Engineer: The target is a DUF317 domain-containing protein from Actinomycetes, possibly just one domain of it: MDRRELFTLLRGSGVAESELWIEGVHEPRTSPTEFLFLRKGENGWDTGVAERGVWHVITSSPDEDTACARLLRLAQP

The starting design is a nanobody: EVQLLESGGGEVQPGGSLRLSCAASGFTVDSARMSWYRQAPGKQREWVSTISFLGNTYYAESVKGRFTISRDNAKNTLYLQMSSLRAEDTAVYYCAKAKWPTGGGDFSESRYAYWGQGTLVTVKP

Co-folded model of the target and the binder:
Amino acid sequence: MDRRELFTLLRGSGVAESELWIEGVHEPRTSPTEFLFLRKGENGWDTGVAERGVWHVITSSPDEDTACARLLRLAQP
Amino acid sequence: EVQLLESGGGEVQPGGSLRLSCAASGFTVDSARMSWYRQAPGKQREWVSTISFLGNTYYAESVKGRFTISRDNAKNTLYLQMSSLRAEDTAVYYCAKAKWPTGGGDFSESRYAYWGQGTLVTVKP
């Protein structure tokens, strides 16, 4: 799974665009709202939750497929 | 399977205190956005308080300074500490788990996937 596929799946599940930040695919302007993020890290990909302007990395993964799976799991009930 | 079970309701005099508990199973409370709602007789269910995935807390204006939401990860339990209770706080109180950890200031019921059955709080006149 790549980042574009991930974005499509999250939007299909009902996650608002303003609640997502996916590097290279969907990077909305900084907002006071909370969002799930996937961004390029120093040695891979960082997955986490941002709240009140603070980006909290939950997991770093060595490849895009793993990082996408991690973010998808955060958006499951 | 996700289950939520509220307890701790009862009768109390005005100005009194109660602590509500919501025992969770099927997920960990520190991995979720969770809220308390309440419903008074004849009224719509209304939002009371939320604790975010990261532990930030939010309160309805009518309860700010009187109610405190918290969680105990070791007991997998959400709490609502209520103090300075008033007659208008009389309601059935529900805990709820959101579909995902974000939502900011959106406390619409449609964001919540799981609900408990409620616990009754009665504040005497």
């Amino acid at each position: 799974m790549d980042r574009r596929e991930l974005f499509t799946l999250l939007r299909g599940s009902g996650v608002a665009e303003s609640e997502l930040w996916i590097e290279g695919v969907h990077e909305p302007r900084t907002s006071p709202t909370e969002f799930l993020f996937l961004r390029k890290g120093e040695n891979g990909w960082d997955t986490g939750v941002a709240e009140r302007g603070v980006w909290h990395v939950i997991t770093s993964s060595p490849d895009e497929d793993t990082a996408c799976a991690r973010l998808l799991r955060l958006a499951q009930p | 399977e996700v289950q939520l079970l509220e307890s701790g309701g009862g009768e109390v005099q005005p100005g009194g205190s109660l602590r509500l508990s919501c025992a969770a199973s099927g997920f960990t409370v520190d991995s979720a956005r969770m809220s308390w709602y309440r419903q008074a007789p004849g009224k719509q269910r209304e939002w009371v308080s939320t604790i975010s995935f990261l532990g930030n807390t939010y309160y309805a204006e009518s309860v700010k300074g009187r109610f405190t939401i918290s969680r105990d990860n070791a007991k997998n339990t959400l709490y609502l500490q209520m103090s300075s209770l008033r007659a208008e706080d009389t309601a059935v109180y529900y805990c709820a788990k959101a579909k995902w950890p974000t939502g900011g200031g959106d406390f619409s019921e449609s964001r919540y996937a799981y609900w408990g059955q409620g616990t009754l709080v009665t504040v005497k006149p």

How does it sit on the target?

Analyst: Every structure and outcome we discuss is a computed prediction, plausible but untested by experiment. Numbering runs sequentially along each chain, without an antibody scheme.

In the binder's CDR2, S52, N56 and Y58 hydrogen-bond to target E51, and Y58 also bonds to target R52. Binder F53 rests on target V49 and I58, and binder L54 on target E51 and H56. From CDR1, R33 forms a salt bridge with target E34.

In CDR3, W100 lies against target G14, V15 and A75, and P101 against target L36 and V49. Binder T102 covers the target's E34 to L36 strand and hydrogen-bonds to its E19. The binder's G103 backbone bonds to target E34, its R111 pairs with target E19, and its Y114 touches target P77.

Engineer: What does G104H/R111M do in CDR3?

Analyst: It ranks lower than the starting design, which stays. Binder G104 only grazes target E34, while R111 supplies a charge pair that methionine cannot. The candidate has no reliable modelled placement, so the mutations' effects cannot be separated.

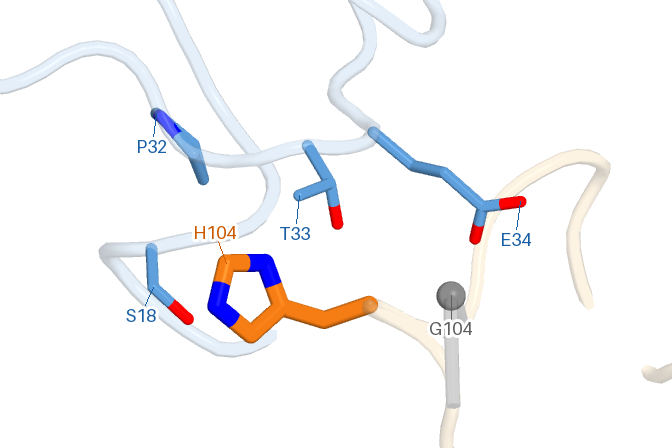
G104H near target S18, P32, T33 and E34, with the old side chain gray, the new one orange and target residues blue. Each close-up shows one of several predicted models, with close polar atoms joined by dashes; the description keeps to bonds found in a majority of the models.

Engineer: And P101T?

Analyst: It is predicted to boost binding, and becomes the best design so far. Proline leans on target L36 and V49, whereas threonine lies against target L74, hydrogen-bonds to its backbone and makes a main-chain bond with target A75. Threonine's hydroxyl and backbone NH, both absent from proline, probably suit this helix end. CDR2 also gains contacts, although binder T102 loses its bond to target E19 and binder Y114 leaves target P77.

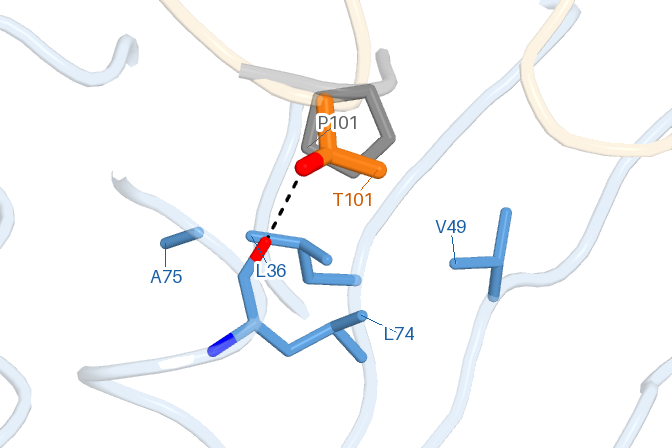
P101T beside target L36, V49, L74 and A75.

Engineer: How does N56Y/W100T compare with that?

Analyst: It is predicted to be harmless, ranking about the same, and is not kept. Binder Y56 still lies against target E51 and R52 but lacks asparagine's hydrogen bond. Binder W100 by now covers target S13, G14, V15 and Q76, while the smaller T100 only brushes that area. The thinner contacts do not explain the unchanged rank.

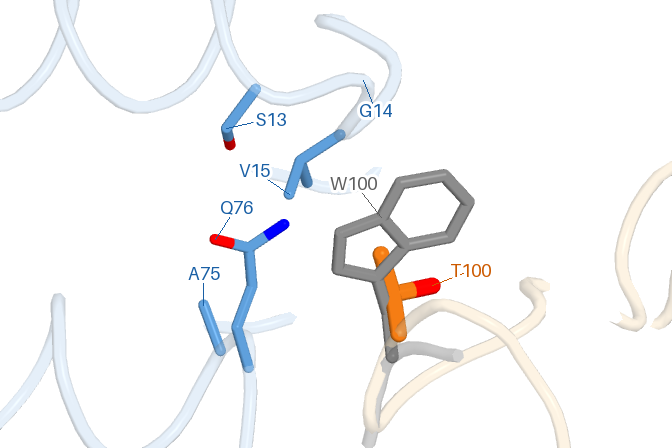
W100T beside target S13, G14, V15, A75 and Q76.

Engineer: What about F53Y/W100F?

Analyst: This candidate ranks higher, and both mutations carry forward. Binder Y53 meets target V49, I58 and L74 just as phenylalanine does. Binder F100 keeps target G14, V15 and Q76, with S13 contact varying between predictions. Aromatic rings seem to suit both patches, but such similar contacts reveal neither the cause of the gain nor which mutation supplies it.

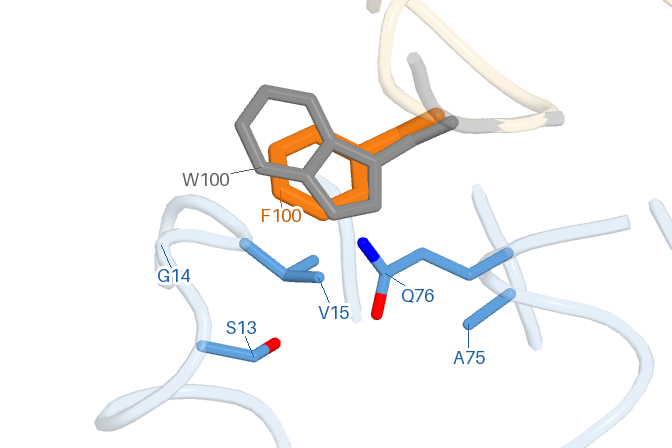
W100F with target S13, G14, V15, A75 and Q76.

Engineer: What happens with G104L?

Analyst: It is expected to reduce affinity sharply. In the best design so far, binder G104 makes a main-chain hydrogen bond with target E34. Leucine keeps a backbone bond and adds contact with target E34 and E51, but binder R33 loses its salt bridge, and binder T101 and T102 lose their packing against target L74 and V49, respectively. Accommodating the side chain seems to displace the loop.

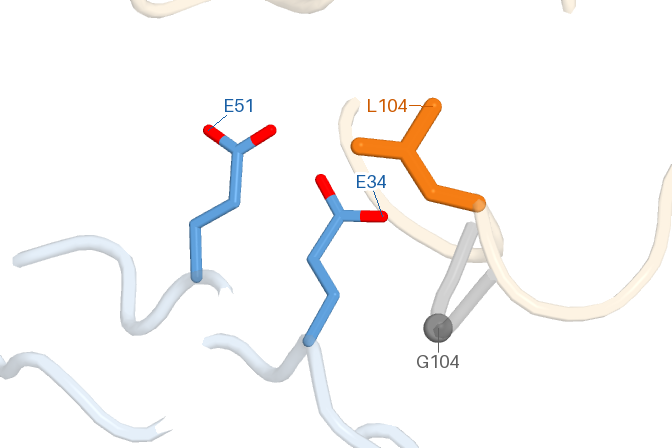
G104L near target E34 and E51, with the old binder laid onto the new pose.

Engineer: And G104I at the same position?

Analyst: That is a poorer predicted binder than the glycine version. Isoleucine also holds a backbone bond to target E34 and presses against E34 and E51. The same salt bridge and neighbouring packing disappear as with leucine, suggesting that the added contacts cost more than they return.

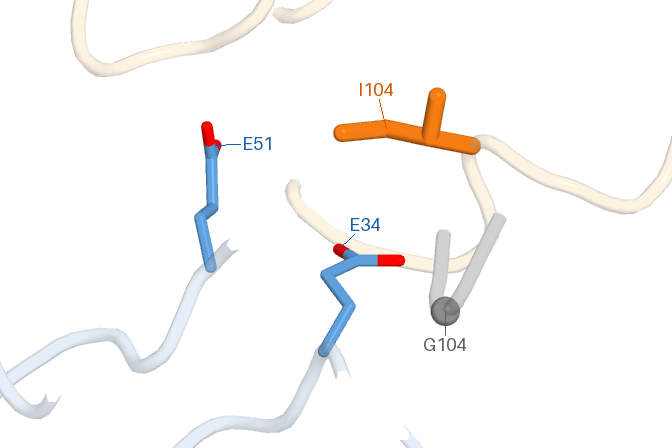
G104I near target E34 and E51, with the old binder superimposed on the new pose.

Engineer: How does T101V fare?

Analyst: It is predicted to diminish binding. Valine keeps the main-chain bond with target A75 and touches target L36, L74, A75 and P77, but loses threonine's side-chain bonds to the L74 and A75 backbone. Since the two residues have nearly the same shape, the hydroxyl is the likely difference.

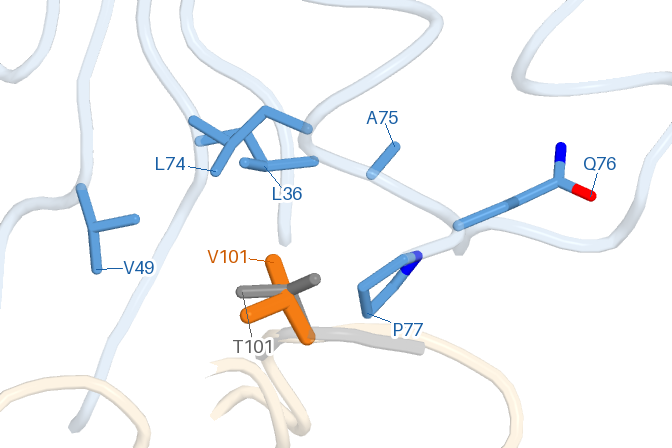
T101V among target L36, V49, L74, A75, Q76 and P77.

Engineer: What about G104F?

Analyst: It ranks far lower. The ring reaches target P32, E34 and E51, but glycine's backbone bond to E34 is gone. Once more binder R33 loses its salt bridge and binder T102 leaves target V49, consistent with there being little room for bulk here.

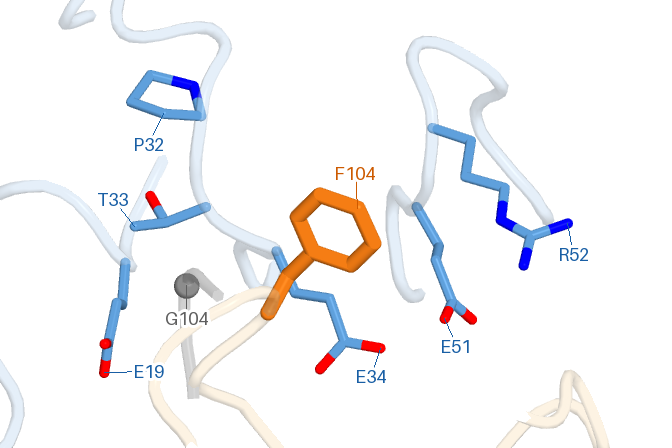
G104F with target E19, P32, T33, E34, E51 and R52.

Engineer: Where does T101I land?

Analyst: It ranks lower, so threonine stays. Isoleucine contacts target L36, V49, L74 and P77 and retains the main-chain bond with A75, while binder Y53 loses touch with target L74. As with valine, extra hydrophobic contact apparently cannot replace the hydroxyl's bonds.

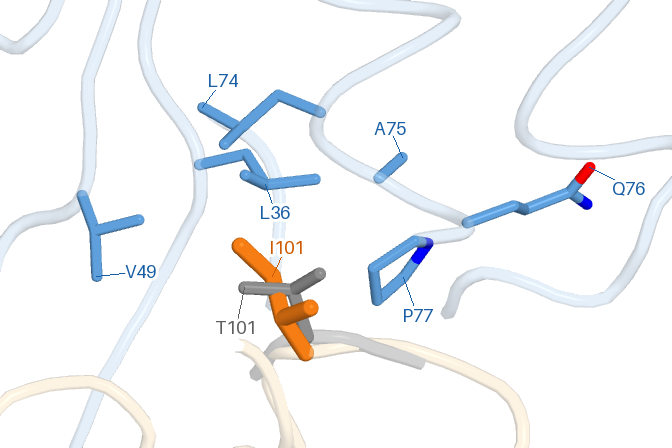
T101I among target L36, V49, L74, A75, Q76 and P77.

Engineer: In CDR2, what does S52I do?

Analyst: It is predicted to be very harmful. Binder S52 hydrogen-bonds to target E51, and with isoleucine no dependable binding arrangement emerges. A bulky nonpolar group beside a carboxylate is a plausible cause, though there are no trustworthy new contacts to inspect.

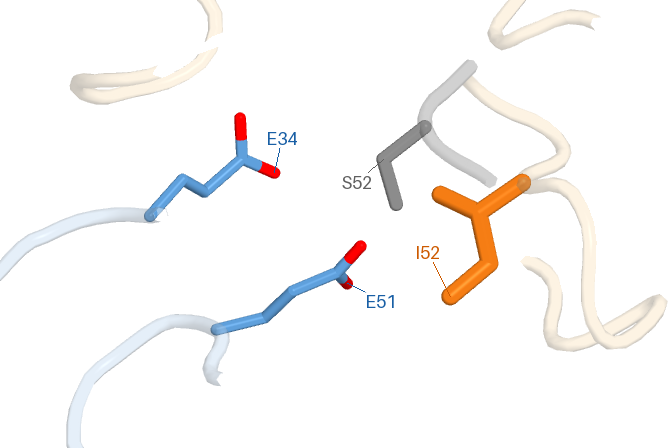
S52I near target E34 and E51.

Engineer: And Y58A?

Analyst: The mutation is expected to reduce affinity greatly. Binder Y58 hydrogen-bonds to target E51 and R52 and lies along R52, whereas alanine makes no lasting contact. Binder T101 and T102 also lose some packing, so the tyrosine may help position the whole binding face.

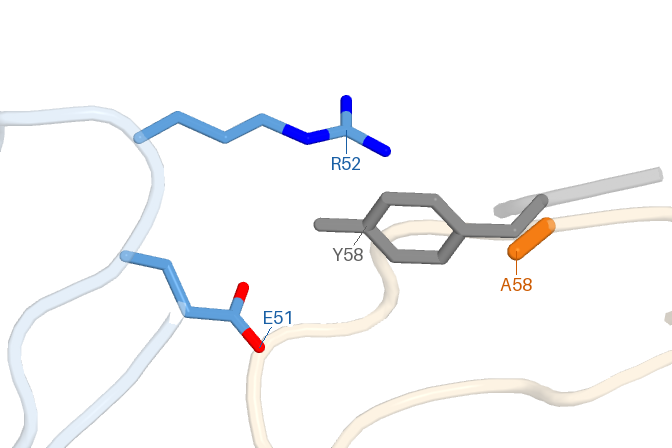
Y58A beside target E51 and R52.

Engineer: How about S52H?

Analyst: It is a far poorer predicted binder. Serine's bond to target E51 gives way to a complex that cannot be modelled with confidence. Histidine can form hydrogen bonds, so polarity alone seems insufficient, and small size probably matters too.

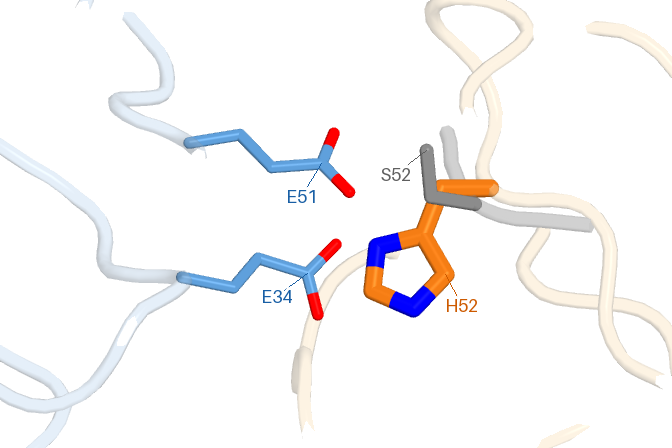
S52H near target E34 and E51, with the variant laid onto the earlier design's pose.

Engineer: What comes of T102W/G103H?

Analyst: Together they are predicted to diminish binding severely. Binder T102 fits against target E34, F35, L36 and V49, and the binder's G103 backbone bonds to E34. The candidate's placement is uncertain. Large rings may crowd this close approach to the strand, but neither mutation can be blamed alone.

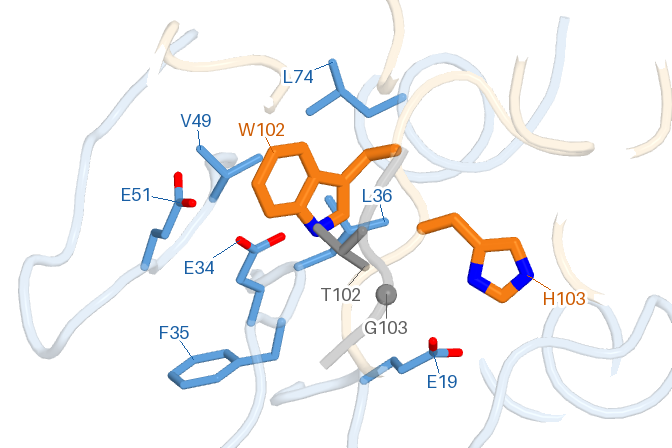
T102W/G103H with target E19, E34, F35, L36, V49, E51 and L74.

Engineer: And T102V?

Analyst: It is expected to enhance affinity, and joins the best design so far. Valine keeps threonine's contacts with target E34, F35, L36 and V49 and adds E19, while binder R111 gains a hydrogen bond to the target's G14 backbone. Threonine's hydroxyl has no bonding partner on the target at this stage, so a methyl probably suits the partly hydrophobic patch better. At binder position 101, the same swap removes a hydroxyl that is in use.

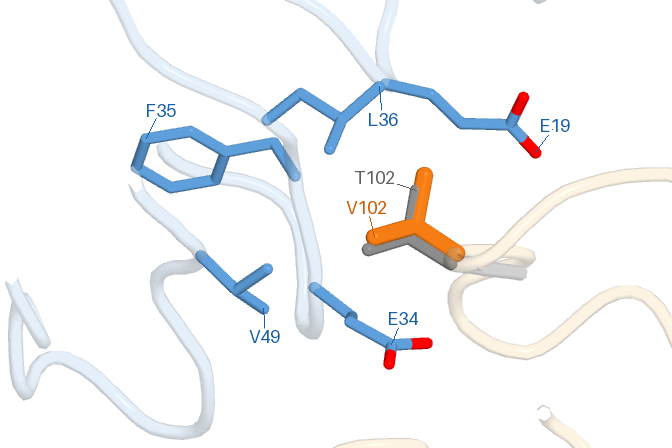
T102V against target E19, E34, F35, L36 and V49.

Engineer: What does Y53W/G103K do from there?

Analyst: It ranks much lower. Binder Y53 covers target V49, I58 and L74, and binder G103 bonds to target E34, but the candidate has no convincing docked structure to compare. Both candidates that replace G103 fare badly, hinting that glycine matters, although each carries another mutation.

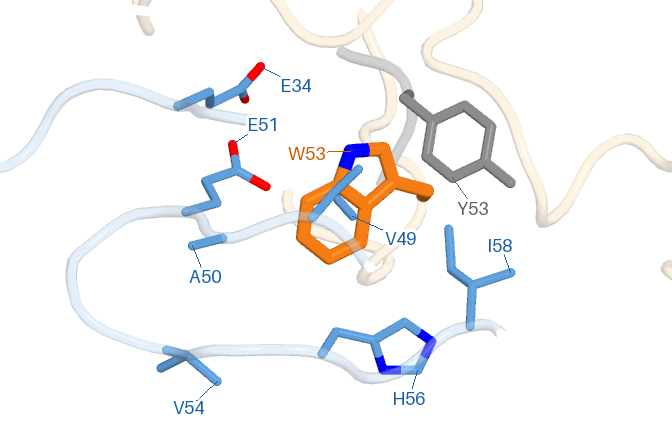
Y53W with target E34, V49, A50, E51, V54, H56 and I58.

Engineer: How does S52T/L54F turn out?

Analyst: The pair is predicted to be strongly harmful. Binder T52 preserves the bond to target E51, and binder F54 adds E51 to leucine's contacts with target V49 and H56. Binder N56 gains a bond to target R52. However, binder Y53 leaves target V49, and binder Y58 loses its E51 bond and its packing against R52. Added bulk at either position may unsettle these neighbours.

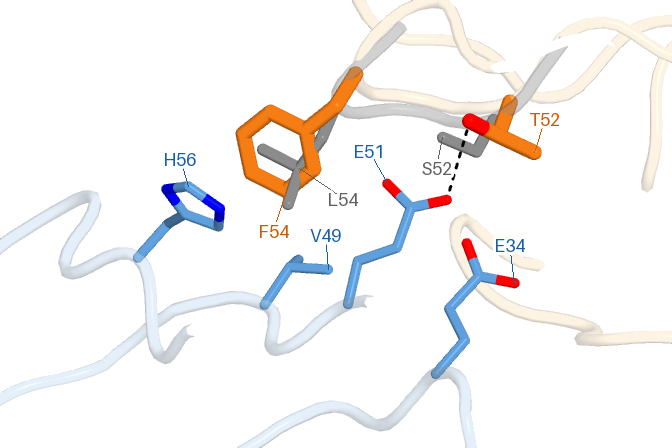
S52T/L54F beside target E34, V49, E51 and H56.

Engineer: What about Y53L/F100W?

Analyst: That is a much poorer predicted binder. Binder L53 keeps target V49 but misses I58 and L74, while binder W100 touches the same residues as phenylalanine. Binder T101 trades packing on target L74 and A75 for P77. Since earlier designs accommodate W100, losing the ring at 53 is the likelier cause, though no candidate isolates it.

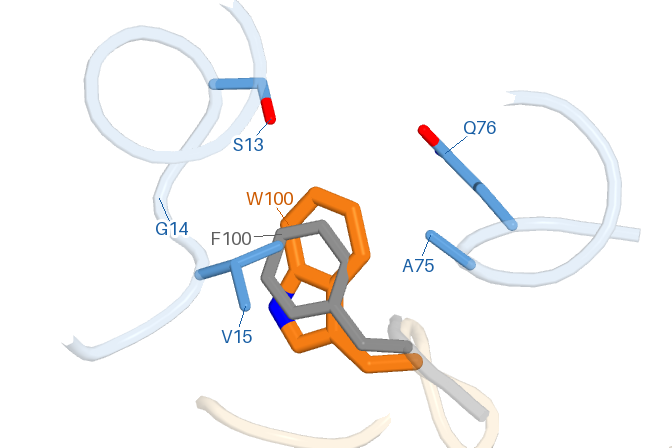
F100W beside target S13, G14, V15, A75 and Q76.

Engineer: And S52G?

Analyst: It is predicted to diminish binding greatly. Glycine loses serine's bond to target E51 and has no stable contact of its own, and binder Y58 lets go of target R52. Removing this side chain appears to disturb the polar network, so smallness alone is not enough either.

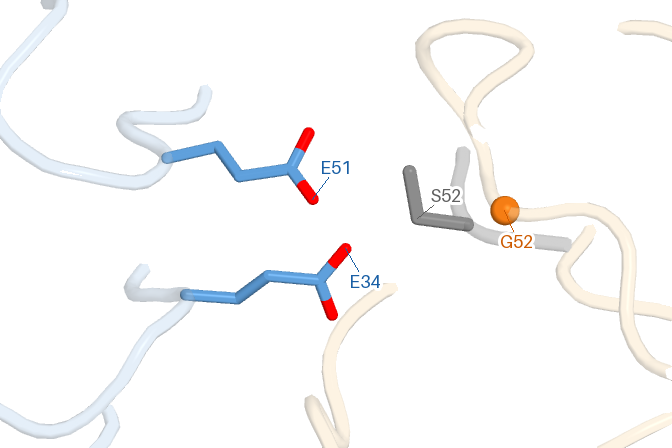
S52G near target E34 and E51.

Engineer: Which design is best overall?

Analyst: The one carrying F53Y/W100F/P101T/T102V, which ranks far higher than the start and has a confidently predicted interface: EVQLLESGGGEVQPGGSLRLSCAASGFTVDSARMSWYRQAPGKQREWVSTISYLGNTYYAESVKGRFTISRDNAKNTLYLQMSSLRAEDTAVYYCAKAKFTVGGGDFSESRYAYWGQGTLVTVKP

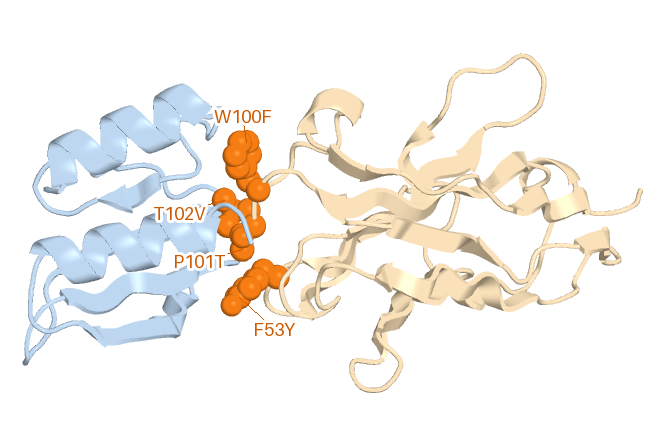
The whole final complex, with the target pale blue, the binder pale orange and side chains that differ from the start as orange spheres.

Engineer: So what does this target want from a binder?

Analyst: The predictions favor a polar network around target E51 and R52, supplied by a small hydroxyl-bearing serine at binder position 52 and tyrosine at 58. Binder N56 joins in but seems more tolerant. Alongside, they favor an aromatic ring at binder 53 over target V49, I58 and L74, with leucine retained at 54.

In CDR3, the preferred design has phenylalanine at 100, though that position appears permissive. The predictions favor threonine at 101 to bond with the backbone of target L74 and A75, and compact, nonpolar valine at 102 against the strand. Glycines at binder 103 and 104 let the backbone approach target E34, while binder R33 and R111 pair with target E34 and E19.

They disfavor bulk at 104 and probably 103, replacing binder S52, trimming Y58 and removing the hydroxyl at 101. Larger side chains that add contacts while displacing existing hydrogen bonds and salt bridges tend to lower predicted affinity.